Client: Here is the target, a ferredoxin from Bacillaceae: MALYTWINQETCIACGVCGATAPSIYDYDDEGIAFSLLGDNKGTEEVPFKYVEDVIDAQEGCPTESVKIRWEQTE

And here is the starting nanobody: QVQLVESGGGLVQAGGSLRLSCAASGFAVSEAYTYWYRQAPGKEREWVAAISPGRGETEYADSVKGRFTISRDNAKNTVYLQMNSLKPEDTAVYYCYVIVMRRYWGQGTQVTVSA

Folding the sequences together gives this model.
Amino acid sequence: MALYTWINQETCIACGVCGATAPSIYDYDDEGIAFSLLGDNKGTEEVPFKYVEDVIDAQEGCPTESVKIRWEQTE
Amino acid sequence: QVQLVESGGGLVQAGGSLRLSCAASGFAVSEAYTYWYRQAPGKEREWVAAISPGRGETEYADSVKGRFTISRDNAKNTVYLQMNSLKPEDTAVYYCYVIVMRRYWGQGTQVTVSA
Repeated sequence: MALYTWINQETCIACGVCGATAPSIYDYDDEGIAFSLLGDNKGTEEVPFKYVEDVIDAQEGCPTESVKIRWEQTE
Repeated sequence: QVQLVESGGGLVQAGGSLRLSCAASGFAVSEAYTYWYRQAPGKEREWVAAISPGRGETEYADSVKGRFTISRDNAKNTVYLQMNSLKPEDTAVYYCYVIVMRRYWGQGTQVTVSA
């Protein structure tokens, strides 16, 4: 199962947790709202395996559940 | 019903080799992110090697690059860590760790490298 991620920017409160937890995956816009660098926040690019743990930690630590993940079976 | 069974640890002299096995049940190893970690007495657990689902891309900690090889046998549903040119500093309990939607740890296997 490959891991994919994006931010629901409608619910993000600019708390800073996801960028601190996974700085190679998430960045912030001018208003401090997080977004995923992977696949332009569309959840279409696989998380590099070295960052998989960080992404899961960010998802678990997000206070508004704005960090989203999806698991996809590999072929 | 995920289970991870580690084996292959033991006592070996410096310069020697061991192969660790992580036999999995309840999921296909080809669908998991699989990692080897180790923990030496008095130290924090440290990452050693990883293999990705599907394509099986690998990565290693700098301290083991060129000496350790992670591999996967999908027919046996087993992940291996081949450890060559062992040093006393490699002495640790080695853990198989898997992410397949959830996190699963094995029980660990002791590797002791004598001078």

How does it sit?

Consultant: Every structure and effect on binding here is a model prediction, and experiments might disagree. Numbering runs sequentially along each chain, without an antibody scheme.

In the binder's CDR1, Tyr33 lies against the target's Ala2, Leu3, Phe49, Val52 and Trp71, while Glu31 reaches both ends of the target chain. CDR2 gathers around the target's Phe49. From CDR3, Ile99 and Met101 meet the target's Trp71, and Arg103 forms salt bridges with its helical Glu53, Asp57 and Glu60. Each round edits the template, meaning the best design so far.

Client: What do E31Q and S52N do? Glu31 hydrogen-bonds to the target's Met1 and Thr74, and Ser52 rests on its Phe49.

Consultant: Predicted affinity rises, and both edits enter the template. Gln31 keeps those hydrogen bonds, and Asn52 still meets the target's Phe49. Such similar contacts don't explain the gain or show which edit supplies it.

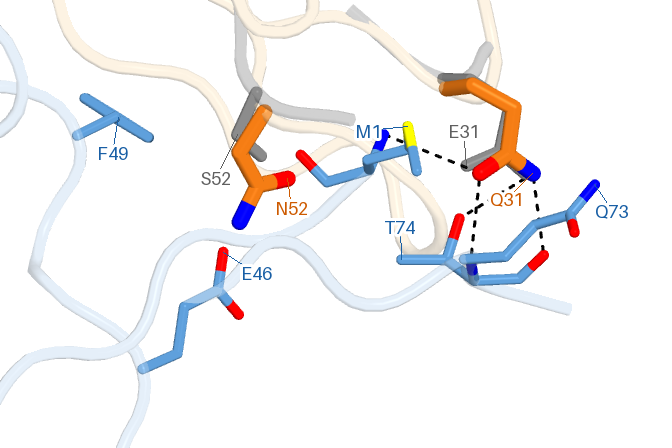
E31Q and S52N near the target's Met1, Phe49 and Thr74, with old side chains gray, new ones orange and target residues blue. Dashes in these pictures mark polar contacts in a single prediction; the discussion ignores those that don't recur across predictions.

Client: And P53V in CDR2, where the proline touches the target's Met1?

Consultant: Predicted affinity rises sharply, so Val53 stays. It contacts the target's Met1, Ala2 and Thr74, and the binder's Glu57 now reaches the target's Phe49, although hydrogen bonds to the target's Glu46 and Thr74 are lost elsewhere. A branched nonpolar side chain, with a freer backbone than proline allows, probably fits better against the target's chain ends.

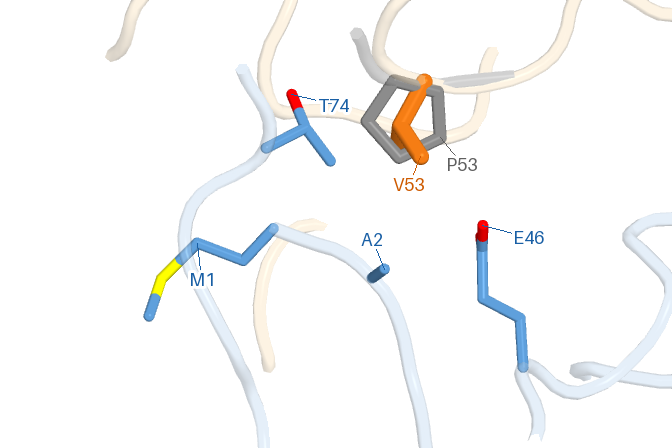
P53V beside the target's Met1, Ala2, Glu46 and Thr74.

Client: What about S30Y with V100I? Ser30 grazes the target's Thr74, and Val100 has no lasting contact.

Consultant: Predicted affinity hardly moves, and the template stands. Tyr30 only brushes the target's Thr74, Ile100 finds no steady partner, and the binder's Gln31 loses a hydrogen bond to that threonine. The added bulk seems to go unused.

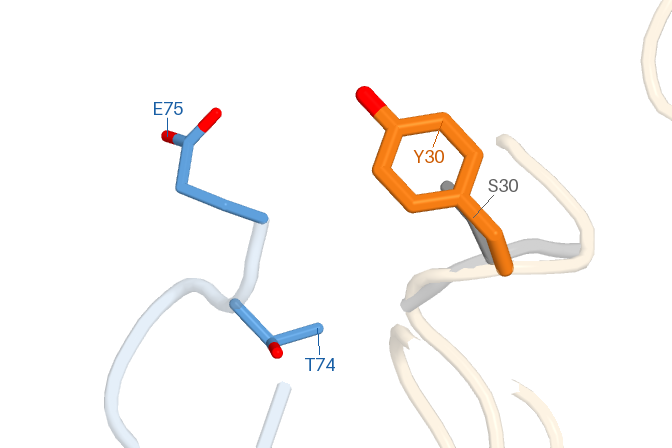
S30Y near the target's Thr74 and Glu75.

Client: Suppose S30Y alone replaces that lightly touching serine?

Consultant: There is no real change in predicted affinity, so it isn't kept. The ring skims the target's Thr74 and Glu75, apparently too loosely to matter.

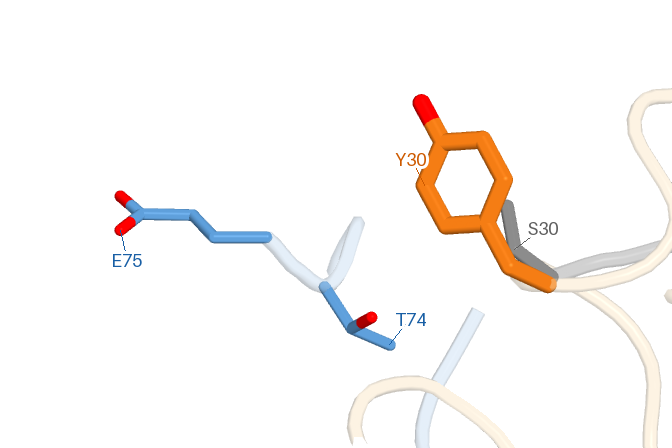
S30Y alongside the target's Thr74 and Glu75.

Client: How about Y33F, T58M and M101I? Besides packing, Tyr33 hydrogen-bonds to the backbone of the target's Leu3. Thr58 grazes the target's Phe49, and Met101 covers its Met1 and Trp71.

Consultant: Predicted affinity falls steeply, and no reliable pose emerges. Phenylalanine lacks the hydroxyl for that backbone bond, a plausible cause, but the three edits can't be separated.

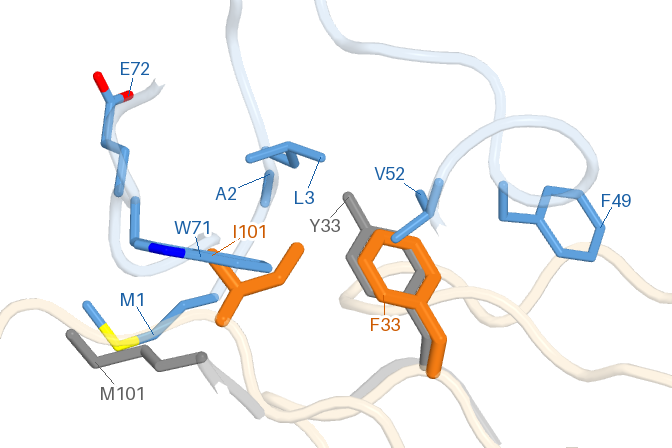
Y33F and M101I, overlaid on the template's pose, near the target's Met1, Leu3, Phe49 and Trp71.

Client: What happens with Y35L, N52Y and T58V? Tyr35 hydrogen-bonds to the backbone of the target's Phe49, a residue that Asn52 leans on and Thr58 just reaches.

Consultant: The result is a large fall in predicted affinity, with the binder's placement uncertain. Leucine cannot make that side-chain hydrogen bond, and Tyr52 may crowd the target's ring. Any of the three could contribute.

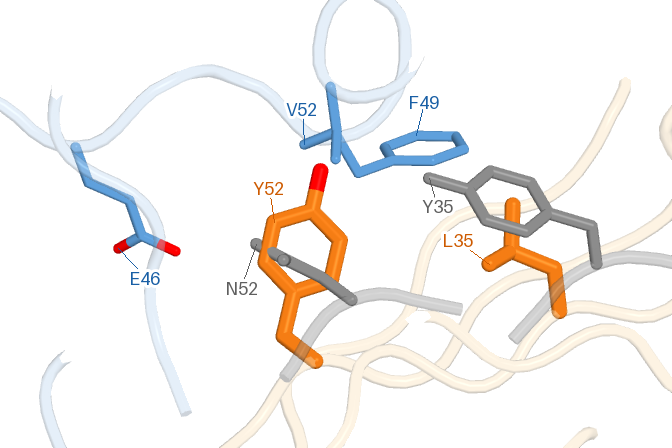
N52Y and Y35L by the target's Glu46, Phe49 and Val52.

Client: And Y33L by itself, replacing the tyrosine that spans the target's nonpolar patch and bonds to its Leu3?

Consultant: Predicted affinity falls heavily, leaving no trustworthy pose. This edit stands alone, so hydrophobic character is evidently not enough here. Leucine lacks tyrosine's reach, flat ring and hydroxyl.

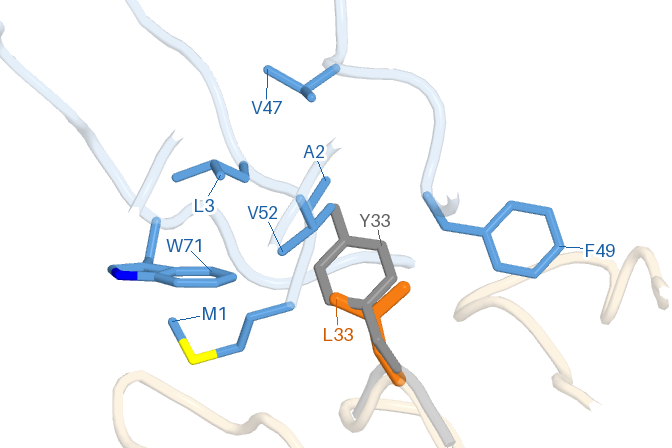
Y33L among the target's Ala2, Leu3, Phe49, Val52 and Trp71.

Client: What of S30R, I51R and Y97D? Ser30 and Ile51 lightly touch the target's Thr74 and Phe49 respectively, while Tyr97 lies against its Glu53 and hydrogen-bonds to it.

Consultant: Together they make predicted affinity fall a long way, and the binding geometry is unresolved. Asp97 would put a negative charge near the target's Glu53, and Arg51 might disturb the nanobody's own packing, but neither cause is isolated.

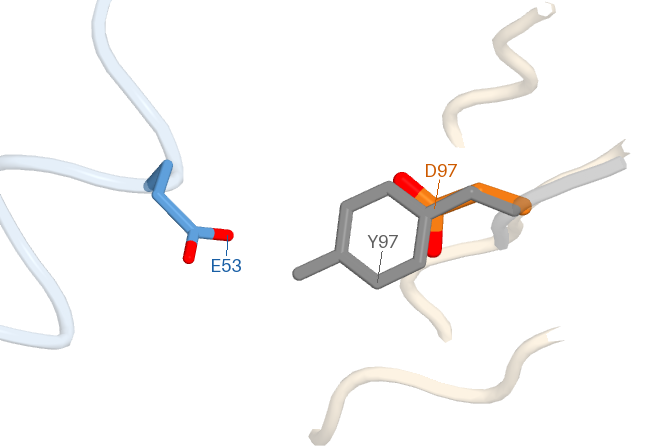
Y97D, overlaid on the template's pose, near the target's Glu53.

Client: Does A28T matter? Ala28, in CDR1, has no regular contact with the target.

Consultant: Predicted affinity holds about level, and the template keeps alanine. Thr28 also stays clear of the target, which is presumably why little changes.

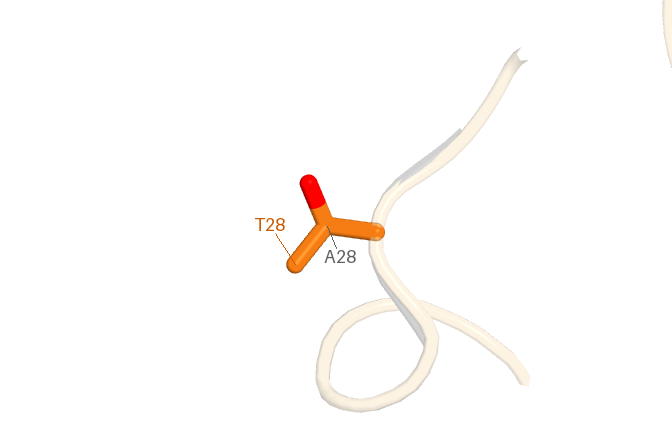
A28T, with no target residue close enough to draw.

Client: What if S30Y comes with Y33W, changing both the serine beside the target's Thr74 and the tyrosine on its nonpolar patch?

Consultant: Predicted affinity falls drastically, with no dependable pose. Since S30Y alone is neutral, Trp33 is the likely cause. Its larger ring may not fit, and it cannot reproduce the hydroxyl's geometry.

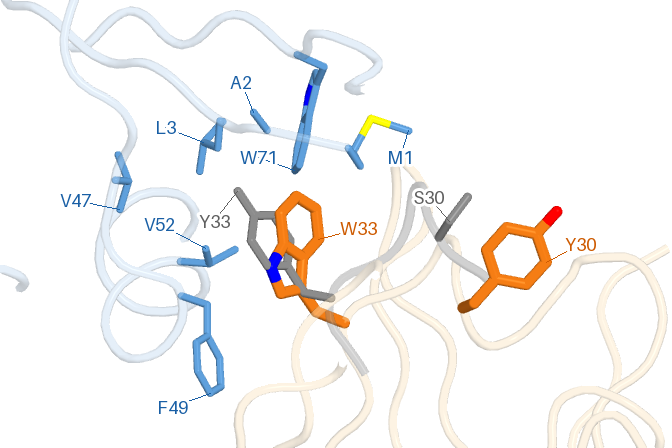
Y33W and S30Y, with the target's Leu3, Phe49, Val52 and Trp71.

Client: How do Q31I and M101Y fare? Gln31 hydrogen-bonds to the target's Met1 and Thr74 and touches its Gln73. Met101 sits on the target's Met1 and Trp71.

Consultant: They bring a steep fall in predicted affinity. Tyr101 keeps both partners. Ile31 retains the backbone-to-backbone bond with the target's Met1 and packs against it, but loses the other hydrogen bonds. That suggests position 31 needs a polar tip, though the bulkier Tyr101 may share the blame.

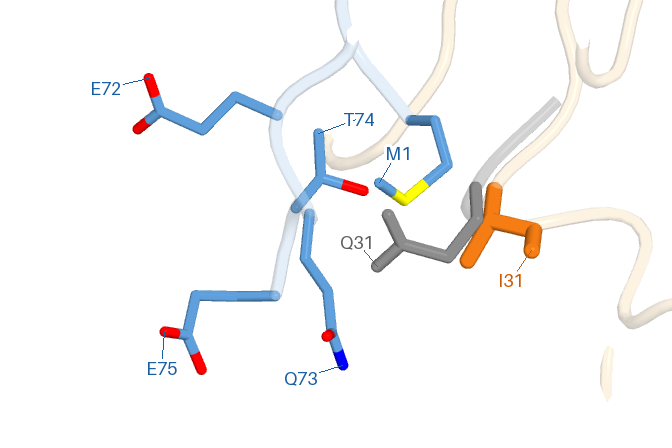
Q31I near the target's Met1, Gln73 and Thr74.

Client: And E59S, where the glutamate lies against the target's Phe49?

Consultant: Predicted affinity falls substantially. Ser59 still touches that ring, but the binder's Ile99 loses the target's Val52, and Arg103 stops packing against the target's Glu53. The longer side chain may help seat the whole binder, though the local contacts alone don't explain so large a loss.

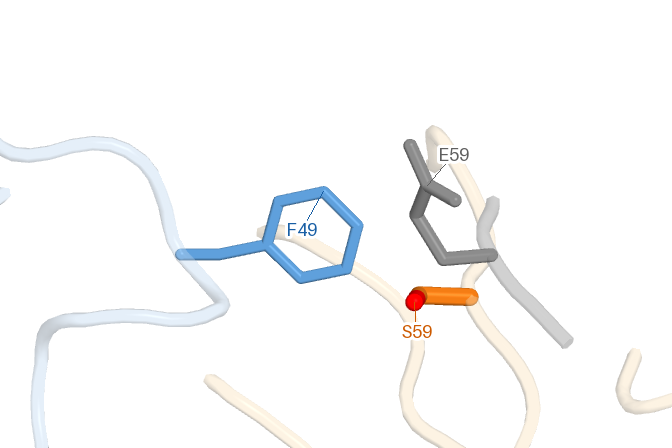
E59S beside the target's Phe49.

Client: What about Y33Q with V53P? Tyr33 covers the nonpolar patch, and Val53 meets the target's Met1, Ala2 and Thr74.

Consultant: Here predicted affinity falls far below the template's. Gln33 keeps only the target's Phe49 and Val52, Pro53 makes just glancing contact, and the binder's Tyr35 loses its hydrogen bond. CDR3 shifts its contacts around the target's Glu53. Both edits probably cost something, since one removes the central ring and the other undoes an earlier gain.

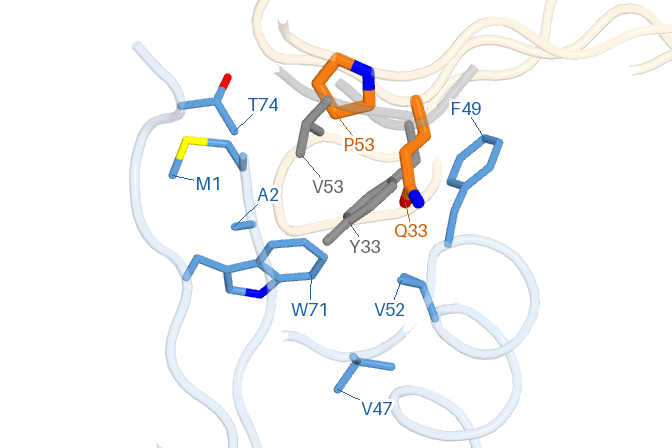
Y33Q and V53P near the target's Met1, Ala2, Phe49, Val52, Trp71 and Thr74.

Client: What does Q31E do, given the glutamine's hydrogen bonds to the target's Met1 and Thr74?

Consultant: It leaves predicted affinity essentially unchanged, so Gln31 remains. Glu31 makes the same bonds, suggesting that length and polarity matter more than charge. It also hints that Asn52 supplied the first round's gain, although the template has changed since.

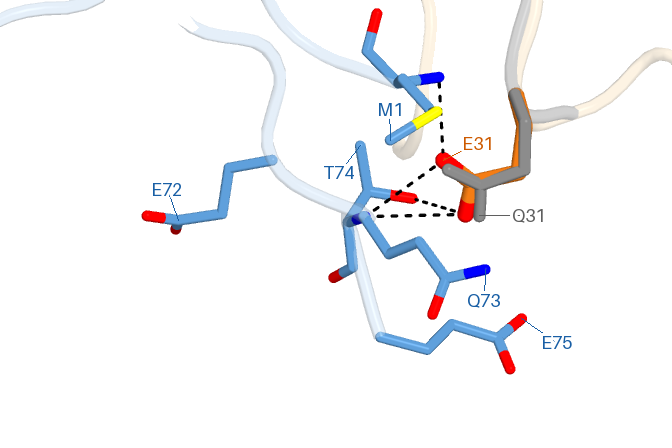
Q31E by the target's Met1, Gln73 and Thr74.

Client: And S30A with A50S? Ser30 skims the target's Thr74, while Ala50 sits against its Phe49.

Consultant: Predicted affinity falls sharply, and the model finds no convincing pose. A polar hydroxyl at position 50 may be poorly accommodated against the target's aromatic ring, but S30A can't be ruled out.

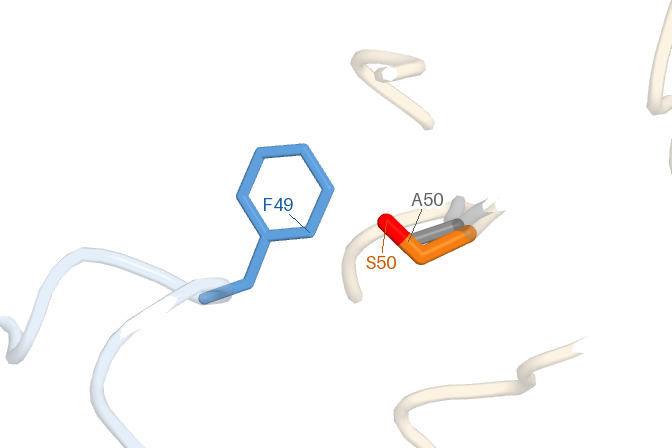
A50S, overlaid on the template's pose, beside the target's Phe49.

Client: How does Y33L with R103F go? Tyr33 occupies the nonpolar patch, and Arg103 pairs with the target's Glu53, Asp57 and Glu60.

Consultant: The fall in predicted affinity is large, and the pose is unreliable. Phe103 cannot form salt bridges, but Y33L does comparable damage alone, so this says little about position 103.

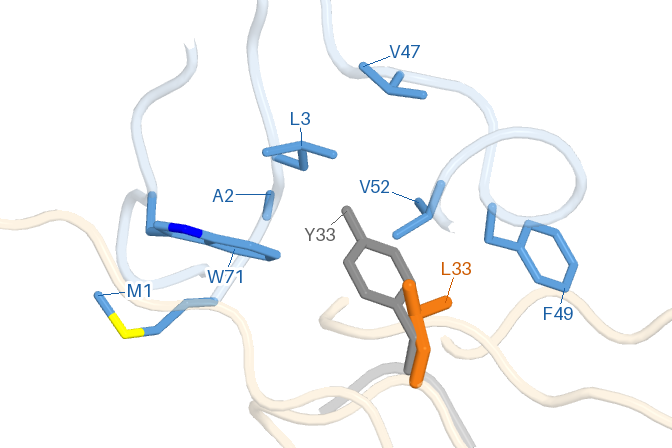
Y33L, overlaid on the template's pose, near the target's Leu3, Phe49, Val52 and Trp71.

Client: What about A28T, S30Y and Y97H? Ala28 is away from the target, Ser30 grazes its Thr74, and Tyr97 packs and hydrogen-bonds with its Glu53.

Consultant: Predicted affinity rises, and all three join the template. Tyr30 now lies against the target's Thr74 and Glu75 and hydrogen-bonds to the latter's backbone, while the binder's Gln31 gives up a bond to that threonine. His97 keeps the bond to the target's Glu53, and Thr28 remains out of contact. A28T and S30Y are each neutral alone, which points to His97 or to a combined effect.

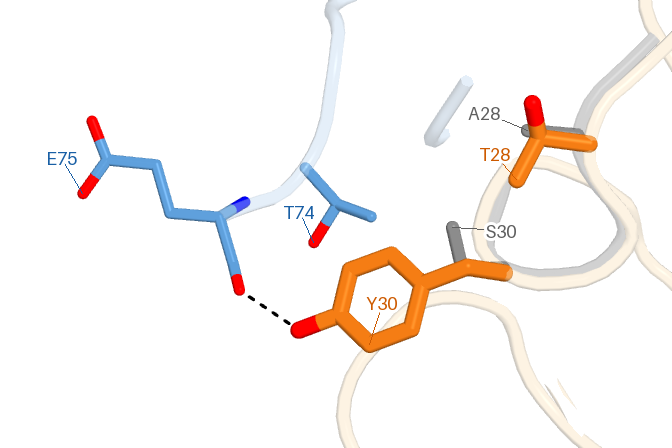
S30Y and A28T, with the target's Thr74 and Glu75.

Client: And R103N? The arginine rests on the target's Ile56 and bridges to its Glu53, Asp57 and Glu60.

Consultant: Predicted affinity falls markedly, so Arg103 stays. Asn103 only brushes those residues. The binder's Tyr37 gains a hydrogen bond to the target's Glu53 as His97 loses one. Short, neutral asparagine apparently cannot replace a long positive side chain on this acidic helix.

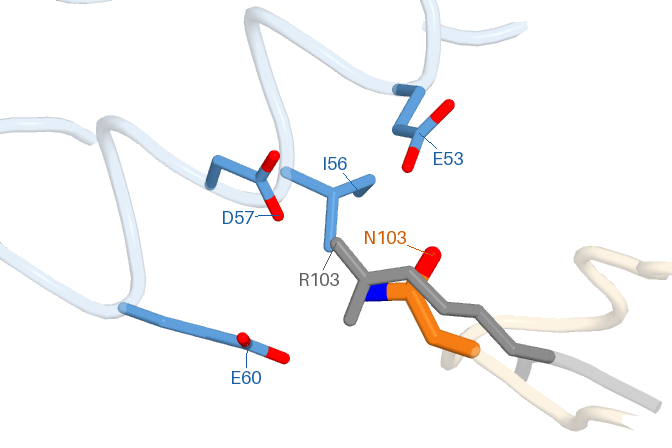
R103N near the target's Glu53, Ile56, Asp57 and Glu60.

Client: Which design is best overall?

Consultant: The one carrying A28T, S30Y, E31Q, S52N, P53V and Y97H. Its modelled interface is confident, and its predicted affinity is far above the starting design's.

Its sequence is: QVQLVESGGGLVQAGGSLRLSCAASGFTVYQAYTYWYRQAPGKEREWVAAINVGRGETEYADSVKGRFTISRDNAKNTVYLQMNSLKPEDTAVYYCHVIVMRRYWGQGTQVTVSA

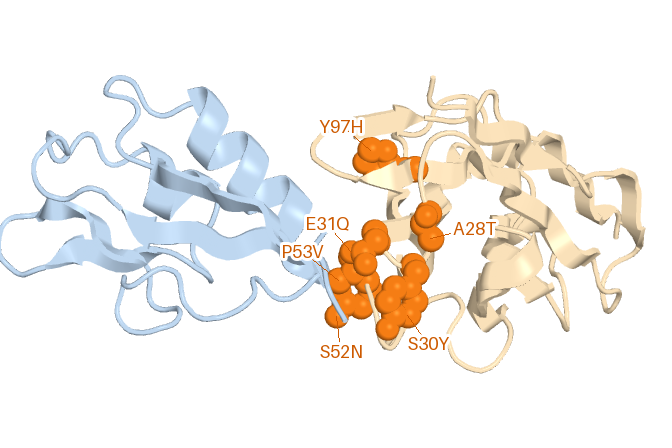
The whole final complex, with the target pale blue, the binder pale orange and side chains that differ from the start as orange spheres.

Client: So what does this target want from a binder?

Consultant: The predictions favor Tyr33 on the target's nonpolar patch, its hydroxyl bonded to the backbone of the target's Leu3, and a long positive side chain, Arg103, against the target's acidic helix. They also favor Val53 over proline at the target's chain ends, and Glu59 over serine beside its Phe49. Position 31 takes glutamine or glutamate about equally well.

Evidence from combined edits is less certain. It supports keeping the binder's Tyr35, small nonpolar Ala50 and compact Asn52 around the target's Phe49, and flexible Met101 on its Trp71. It also supports a hydrogen-bonding partner such as His97 for the target's Glu53, with Tyr30 helping, if at all, only in combination.

Avoid replacing the binder's Tyr33 or shortening its side chains at 59 and 103, and be wary of a nonpolar residue at 31 or an acid at 97.